# Changing a minibinder against arsenate reductase ArsC

The surface this minibinder covers on arsenate reductase ArsC runs along a helix bearing two glutamates, through the loop that follows it, and across to a patch of aromatic side chains. The 80-residue binder meets it with its first two helices and the loop between them.

Target sequence: MPRLLFVCVENANRSQMAEGFARFHGGYQVEAISAGSRPVGRISPRAIEAMAELGIDISTQACRSLDEVSGEFDAVVTMGCGDACPGIRARVREDWPVKDTAGRSDAFYLDVRNDIRRRVQTLLANLRSHR

Starting binder sequence: SRILRQALRGAKIAKAYGLFTRRKQRTFVENVLENAPLTGEEAEQFRQILAKYSGAETKAEFSGFWDDMYNLLKRILGLN

Backbone model:
């Protein structure tokens, strides 16, 4: 069962939505968590709303510091946080050029959400085919 | 089903956060129909609720849509 780690700066928007999509599309075939390089300690209400529009509940997902993350991963994905996890062992490492949503319009936010969904689906498909 | 349990919690959140536009209602239903393992009869029930609220303009009407979604999802999942 692949272990997946999604990382952004605050662990409030991008990485939380990525974790949500990974759980939704991957189901019991994956273990997905997320973390922040400088976490703010809660999931953004904006992310919770955007995911609920799709019938996906992320409201109970944990908000974590990278310092709390342990073990090895099959994939680690960074989103706008540079090389935030050099000490974390992973078979696959990806950096997604997903823009920060702070201060952006609702249309922009939903475009980012949809982009993350597509990237998660591609990641899951690639992990399945490289087994 | 995992997908339907997510949708159940999503409907509750949508009501609580005041997701009160027709676009958001349509987006929710479309994603459920696309991803959830539904019978044809179950899928039709989702479409009927969407149609029932096609003219919604008030907070009470939008709130009623989410109540009906929640109740339908509970019935499909066999929950009380």
């Amino acid at each position: 069962m692949p272990r997946l780690l999604f990382v952004c700066v605050e662990n409030a928007n991008r990485s939380q939505m990525a974790e949500g999509f990974a759980r939704f599309h991957g189901g019991y075939q994956v273990e997905a968590i997320s973390a922040g390089s400088r976490p703010v300690g809660r999931i953004s209400p904006r992310a919770i709303e955007a995911m609920a529009e799709l019938g996906i509940d992320i409201s109970t997902q944990a908000c974590r510091s990278l310092d709390e993350v342990s073990g090895e991963f099959d994939a680690v994905v960074t989103m706008g946080c540079g090389d935030a996890c050099p000490g974390i062992r992973a078979r696959v490492r990806e950096d997604w050029p997903v823009k920060d949503t702070a201060g952006r319009s609702d249309a922009f936010y939903l475009d980012v959400r949809n982009d993350i969904r597509r990237r998660v689906q591609t990641l899951l498909a690639n992990l399945r085919s490289h087994r | 089903s995992r997908i339907l349990r997510q949708a159940l919690r999503g409907a509750k959140i949508a009501k609580a956060y005041g997701l009160f536009t027709r676009r958001k209602q349509r987006t929710f239903v479309e994603n459920v129909l696309e991803n959830a393992p539904l019978t044809g009869e179950e899928a039709e029930q989702f479409r009927q609720i969407l149609a029932k609220y096609s003219g919604a303009e008030t907070k009470a009407e939008f709130s009623g849509f989410w109540d009906d979604m929640y109740n339908l999802l509970k019935r499909i999942l066999g929950l009380n």

Nothing here is measured in a lab: the structures and the effect of every change are computed predictions. Each round changes two binder residues in the running best.

## Round 1: A7E and I13L

Will the target be bound less tightly after A7E and I13L? Yes, the prediction is far less tightly. In binder helix 1, A7 makes a backbone hydrogen bond with target G55, and I13 rests against target A52 and D57. The variant cannot be placed reliably. Glutamate may fit poorly where the backbones come so close, though either change could be responsible. The starting design stays.

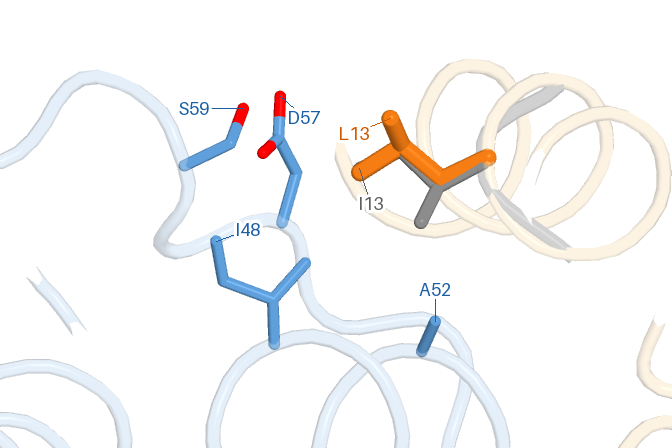
I13L, overlaid on the earlier pose, with the old side chain gray, the new one orange, and target I48, A52, D57 and S59 blue. In every panel, a dashed line is a polar contact in that particular model; the description keeps to bonds found in a majority of the models.

## Round 2: G10A and R75E

Would you agree that G10A with R75E makes a better binder? The model agrees by a wide margin, and this becomes the running best. In helix 1, G10 only grazes target A52 and G55, whereas A10 nestles against both and target I56. Alanine's methyl group plausibly fills a small gap and steadies the helix. Position 75, in helix 4, makes no lasting target contact either way, but its contribution cannot be separated.

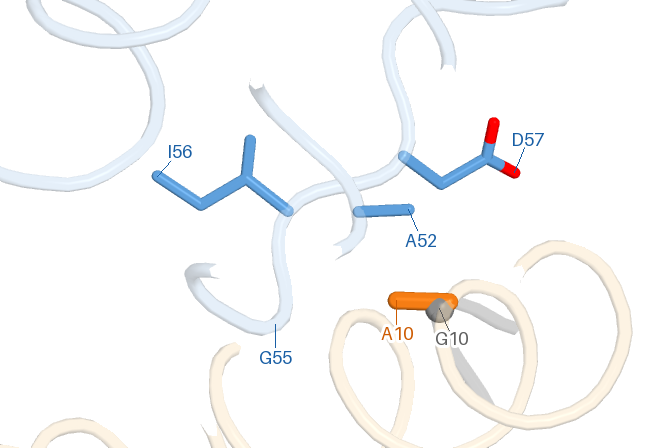
G10A beside target A52, G55, I56 and D57.

## Round 3: A10I and N35T

Could A10I and N35T weaken the interaction? Yes, they are predicted to weaken it greatly, and both are dropped. I10 only brushes the target, and T35 in helix 2 loses the contact N35 has with target F24. The binder shifts, and its R2 loses hydrogen bonds to the target backbone. Branched isoleucine may be too large for the space alanine fills.

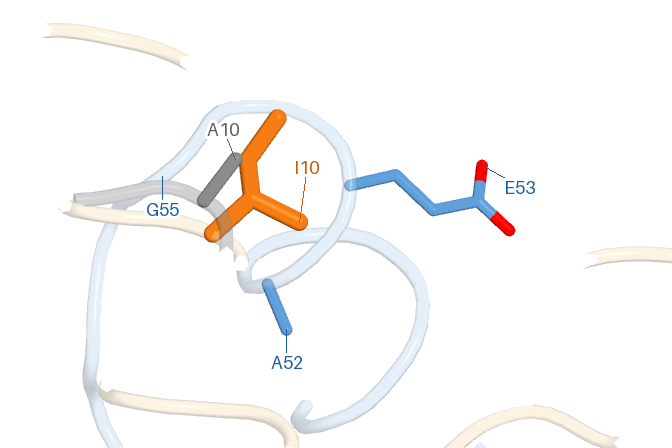
A10I near target A52, E53 and G55, with the old binder overlaid on the new pose.

## Round 4: N31S and N35Y

Do N31S and N35Y cost us anything in binding? No, predicted binding improves, and both join the running best. In helix 2, S31 keeps the hydrogen bond to the backbone of target L54 but gives up one to target R117. Y35 reaches target H25 as well as F24. An aromatic ring may suit that aromatic patch, though the credit belongs to the pair.

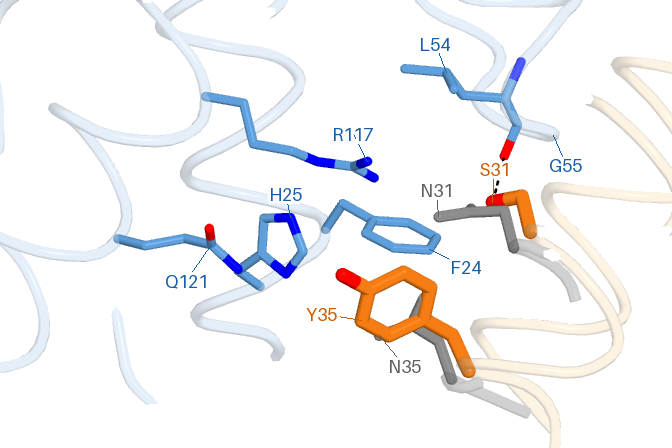
N31S and N35Y with target F24, H25, L54 and R117.

## Round 5: Y17N and K24L

Is Y17N with K24L an upgrade or a downgrade? It is a large downgrade in predicted binding, so neither is kept. Y17, late in helix 1, lies across target P45, I48 and E49, while the shorter N17 reaches only E49. In helix 2, L24 still touches target E53 but lacks lysine's positive charge. Less coverage and a poorer charge match could both matter.

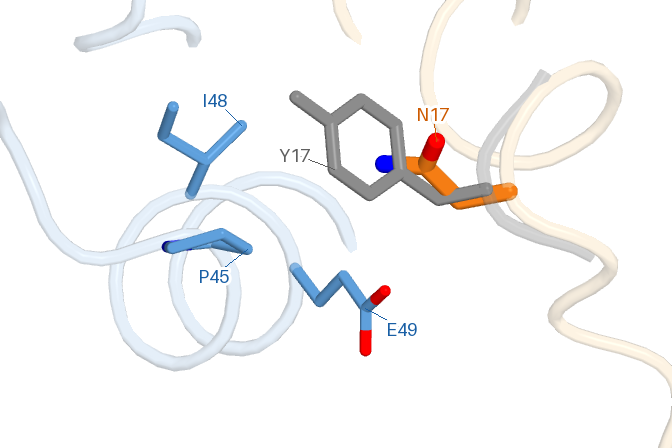
Y17N beside target P45, I48 and E49.

## Round 6: F28H and S31P

What do F28H and S31P do to binding? They weaken it sharply in the prediction and are discarded. Binder F28 and S31 hydrogen-bond to the backbone of target E53 and L54, respectively. The variant has no dependable placement, so its contacts are unknown. Proline may distort helix 2, and histidine is a more polar partner than phenylalanine.

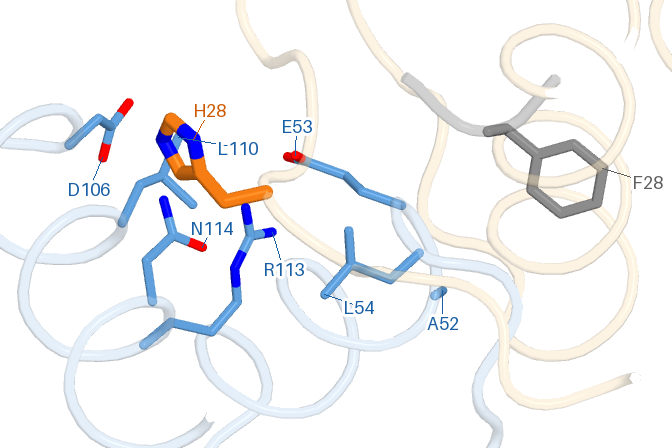
F28H, overlaid on the earlier pose, near target A52, E53 and L54.

## Round 7: R2N and F28R

Will the target be held less tightly after R2N and F28R? Yes, far less tightly by the model's estimate, so the running best stands. Binder R2, in helix 1, hydrogen-bonds to the backbone of target R23 and F24, while binder F28 leans on target E53 and G55. Again, no trustworthy complex emerges. Asparagine may lack the reach, and arginine may put charge where a nonpolar ring fits better.

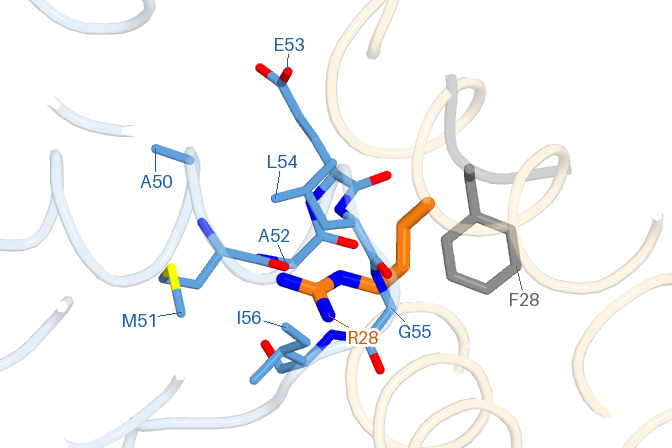
F28R, overlaid on the earlier pose, near target E53, L54 and G55.

## Round 8: A7V and Y17G

Would you agree that A7V with Y17G beats the running best? The model disagrees, predicting far worse binding, and the pair is dropped. V7 loses the backbone hydrogen bond to target G55, and G17 gives up nearly all of tyrosine's contact with target P45, I48 and E49. The likely trouble is extra bulk in a tight spot and too little over a broad one.

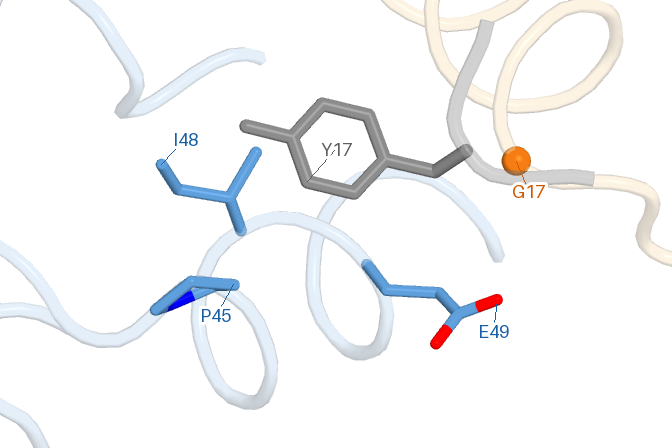
Y17G beside target P45, I48 and E49.

## Round 9: Y17R and V32I

Could Y17R and V32I weaken the interaction? Probably not: it is expected to stay similar, and the running best remains. R17 loses target P45 but still touches I48 and E49, adding a salt bridge to the latter. That charge pairing may compensate for the missing ring. Position 32, in helix 2, has no consistent target contact before or after.

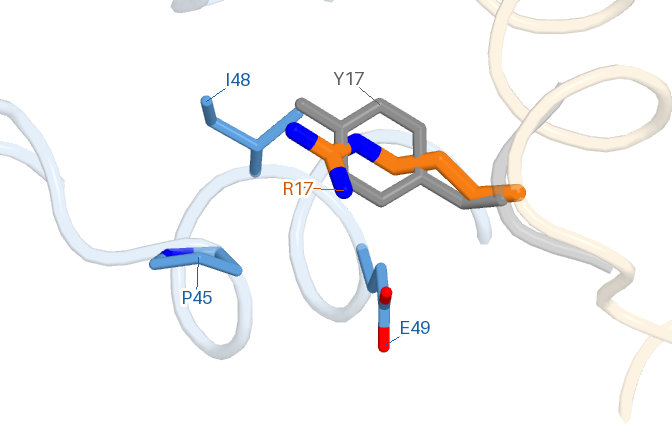
Y17R beside target P45, I48 and E49.

## Round 10: A7D and S31F

Do A7D and S31F cost us anything? Yes, much predicted binding is lost, and neither is kept. D7 loses the backbone hydrogen bond to target G55. F31 spreads over target F24, L54 and I56 but forfeits serine's hydrogen bond to the L54 backbone. The added nonpolar contact apparently cannot make up for these losses.

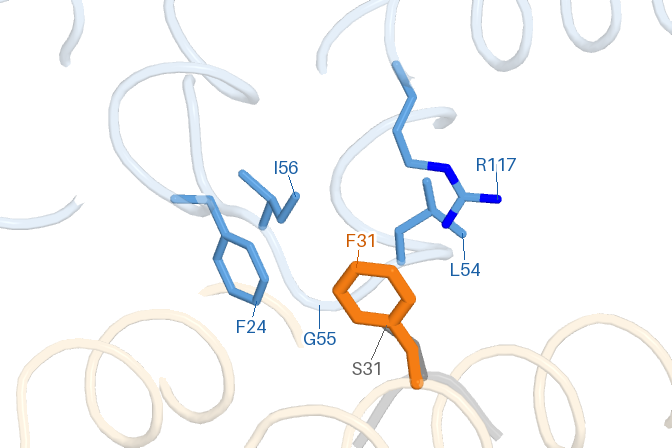
S31F among target F24, L54, I56 and R117.

## Round 11: Q6N and K24R

Is Q6N with K24R an upgrade or a downgrade? Neither: the model sees a sideways move, so the running best stays. In helix 1, N6 loses contact with target F24 but preserves the hydrogen bond to the backbone of target D57. Binder R24 adds salt bridges to target E49 and E53. The effects may cancel, or both may be small.

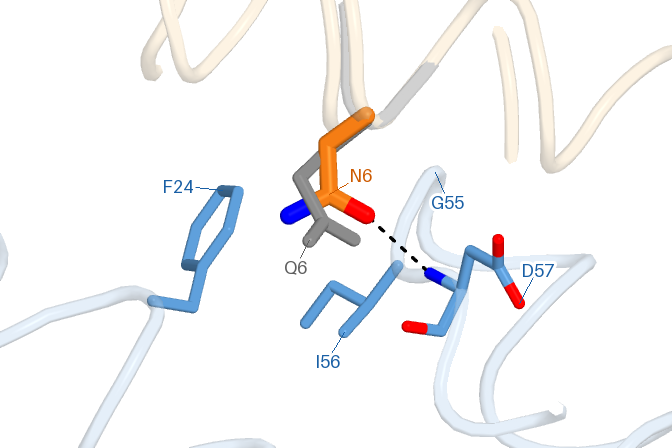
Q6N beside target F24, I56 and D57.

## Round 12: A14M and R23N

What do A14M and R23N do to binding? They are predicted to weaken it and are left behind. In helix 1, A14 hardly reaches target A52, whereas M14 presses against target A52 and E53. In helix 2, N23 loses arginine's faint contact with target L110. Binder Q6 and A10 also lose contact with target I56, so methionine's bulk may disturb the neighboring fit.

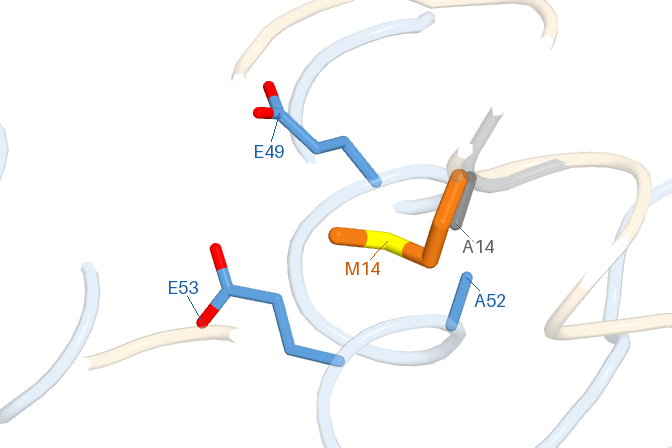
A14M beside target E49, A52 and E53.

## Round 13: Y17R and Y35N

Will the target be bound less tightly after Y17R and Y35N? No, about equally tightly in the model, and the running best is unchanged. R17 again trades contact with target P45 for a salt bridge to target E49. N35 keeps target F24 but loses H25, which suggests that tyrosine is not essential at position 35.

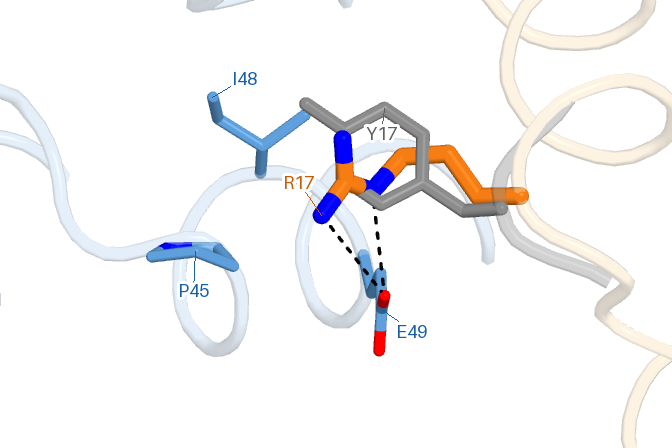
Y17R with target P45, I48 and E49.

## Round 14: I3L and Q6A

Would you agree that I3L with Q6A makes a better binder? The prediction says far worse, so both are dropped. In helix 1, L3 touches target F24 as I3 does. A6 also touches that residue but loses target I56 and the hydrogen bond to the backbone of target D57. Alanine has no side-chain amide to make that bond, which plausibly contributes.

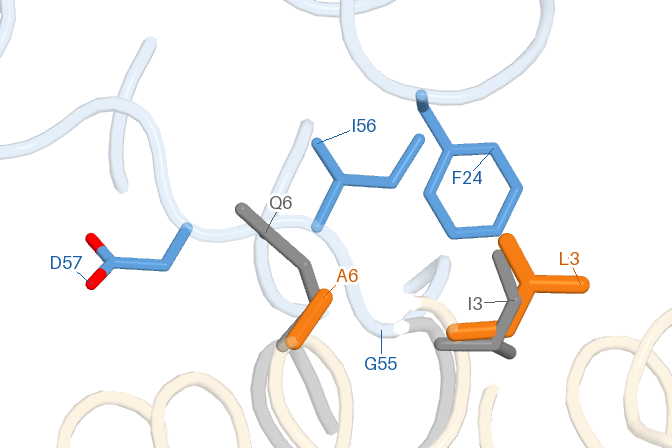
I3L and Q6A with target F24, I56 and D57.

## Round 15: I3L and Y17W

Could I3L and Y17W weaken the interaction? Yes, weaker binding is predicted, and neither is carried forward. L3 retains target F24, and W17 covers target P45, I48 and E49 just as tyrosine does. Binder Q6 loses contact with target I56, but otherwise the contacts do little to explain the decline.

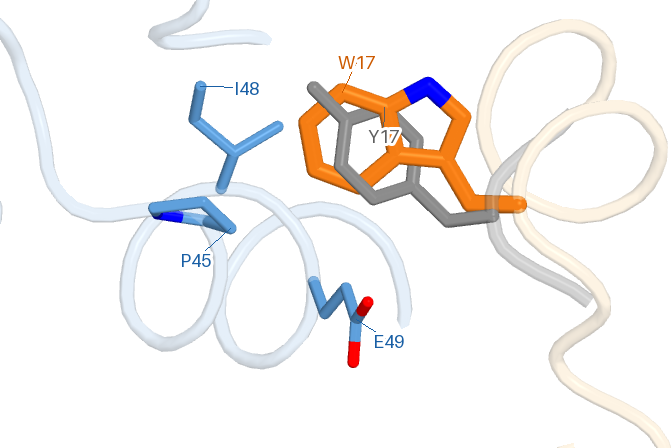
Y17W beside target P45, I48 and E49.

## Round 16: Q6Y and Y17F

Do Q6Y and Y17F cost us anything? Yes, computed binding falls steeply, and the running best stands. Y6 lies against target F24, I56 and D57 without glutamine's hydrogen bond. F17 keeps only target I48, hinting that tyrosine's hydroxyl helps seat the ring. Either loss could be responsible.

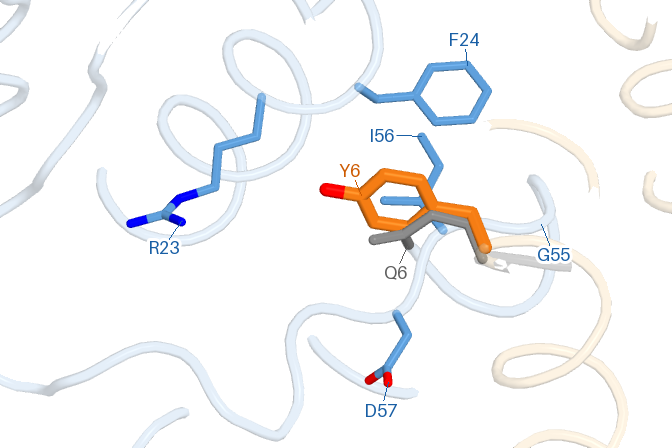
Q6Y among target F24, G55, I56 and D57.

## Round 17: L19Y and Y35L

Is L19Y with Y35L an upgrade or a downgrade? It is a large predicted downgrade and is not kept. L19, in the binder's connecting loop, touches target E49 and E53, while Y35 meets target F24 and H25. The variant's position on the target is too uncertain to read contacts. Since position 35 also tolerates asparagine, crowding at 19 is a reasonable but unproven suspect.

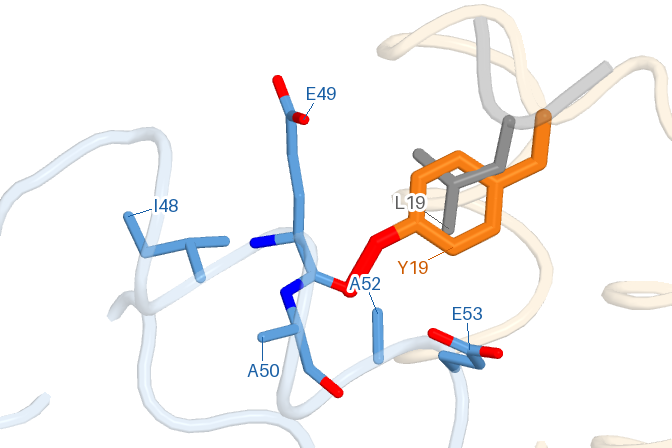
L19Y, overlaid on the earlier pose, near target E49, A52 and E53.

## The resulting design

The overall best comes from round 4 and carries G10A, N31S, N35Y and R75E. It is predicted to bind far better than the start, with a confidently modelled interface.

Final binder sequence: SRILRQALRAAKIAKAYGLFTRRKQRTFVESVLEYAPLTGEEAEQFRQILAKYSGAETKAEFSGFWDDMYNLLKEILGLN

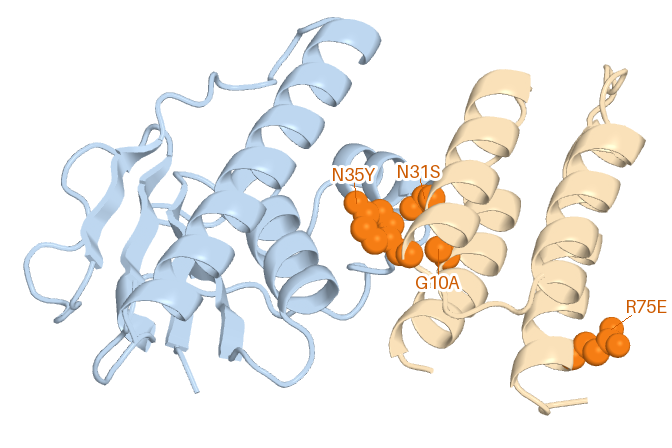
The whole final complex, with the target pale blue, the binder pale orange, and side chains that differ from the start as orange spheres.

## What ArsC wants from a binder

The predictions favor a close fit along the target backbone from E53 to D57, with hydrogen bonds from binder positions 6, 7, 28 and 31. Because changes come in pairs, individual preferences are inferences: an amide at 6, alanine at 7 and 10, phenylalanine at 28, and a small polar residue at 31.

Around that core, the favored design keeps binder R2 and I3 against the aromatic patch and binder L19 beside the target's glutamates. Position 17 accepts tyrosine or arginine, 24 lysine or arginine, and 35 tyrosine or asparagine.

The predictions argue against extra bulk at 7, 10, 14 and 19, proline or a large ring at 31, a short side chain at 17, and giving up the hydrogen bond at 6. Even other aromatic rings at 17 appear only in poorer variants. On this surface, preserving hydrogen bonds to the target backbone appears to matter more than adding side-chain contact.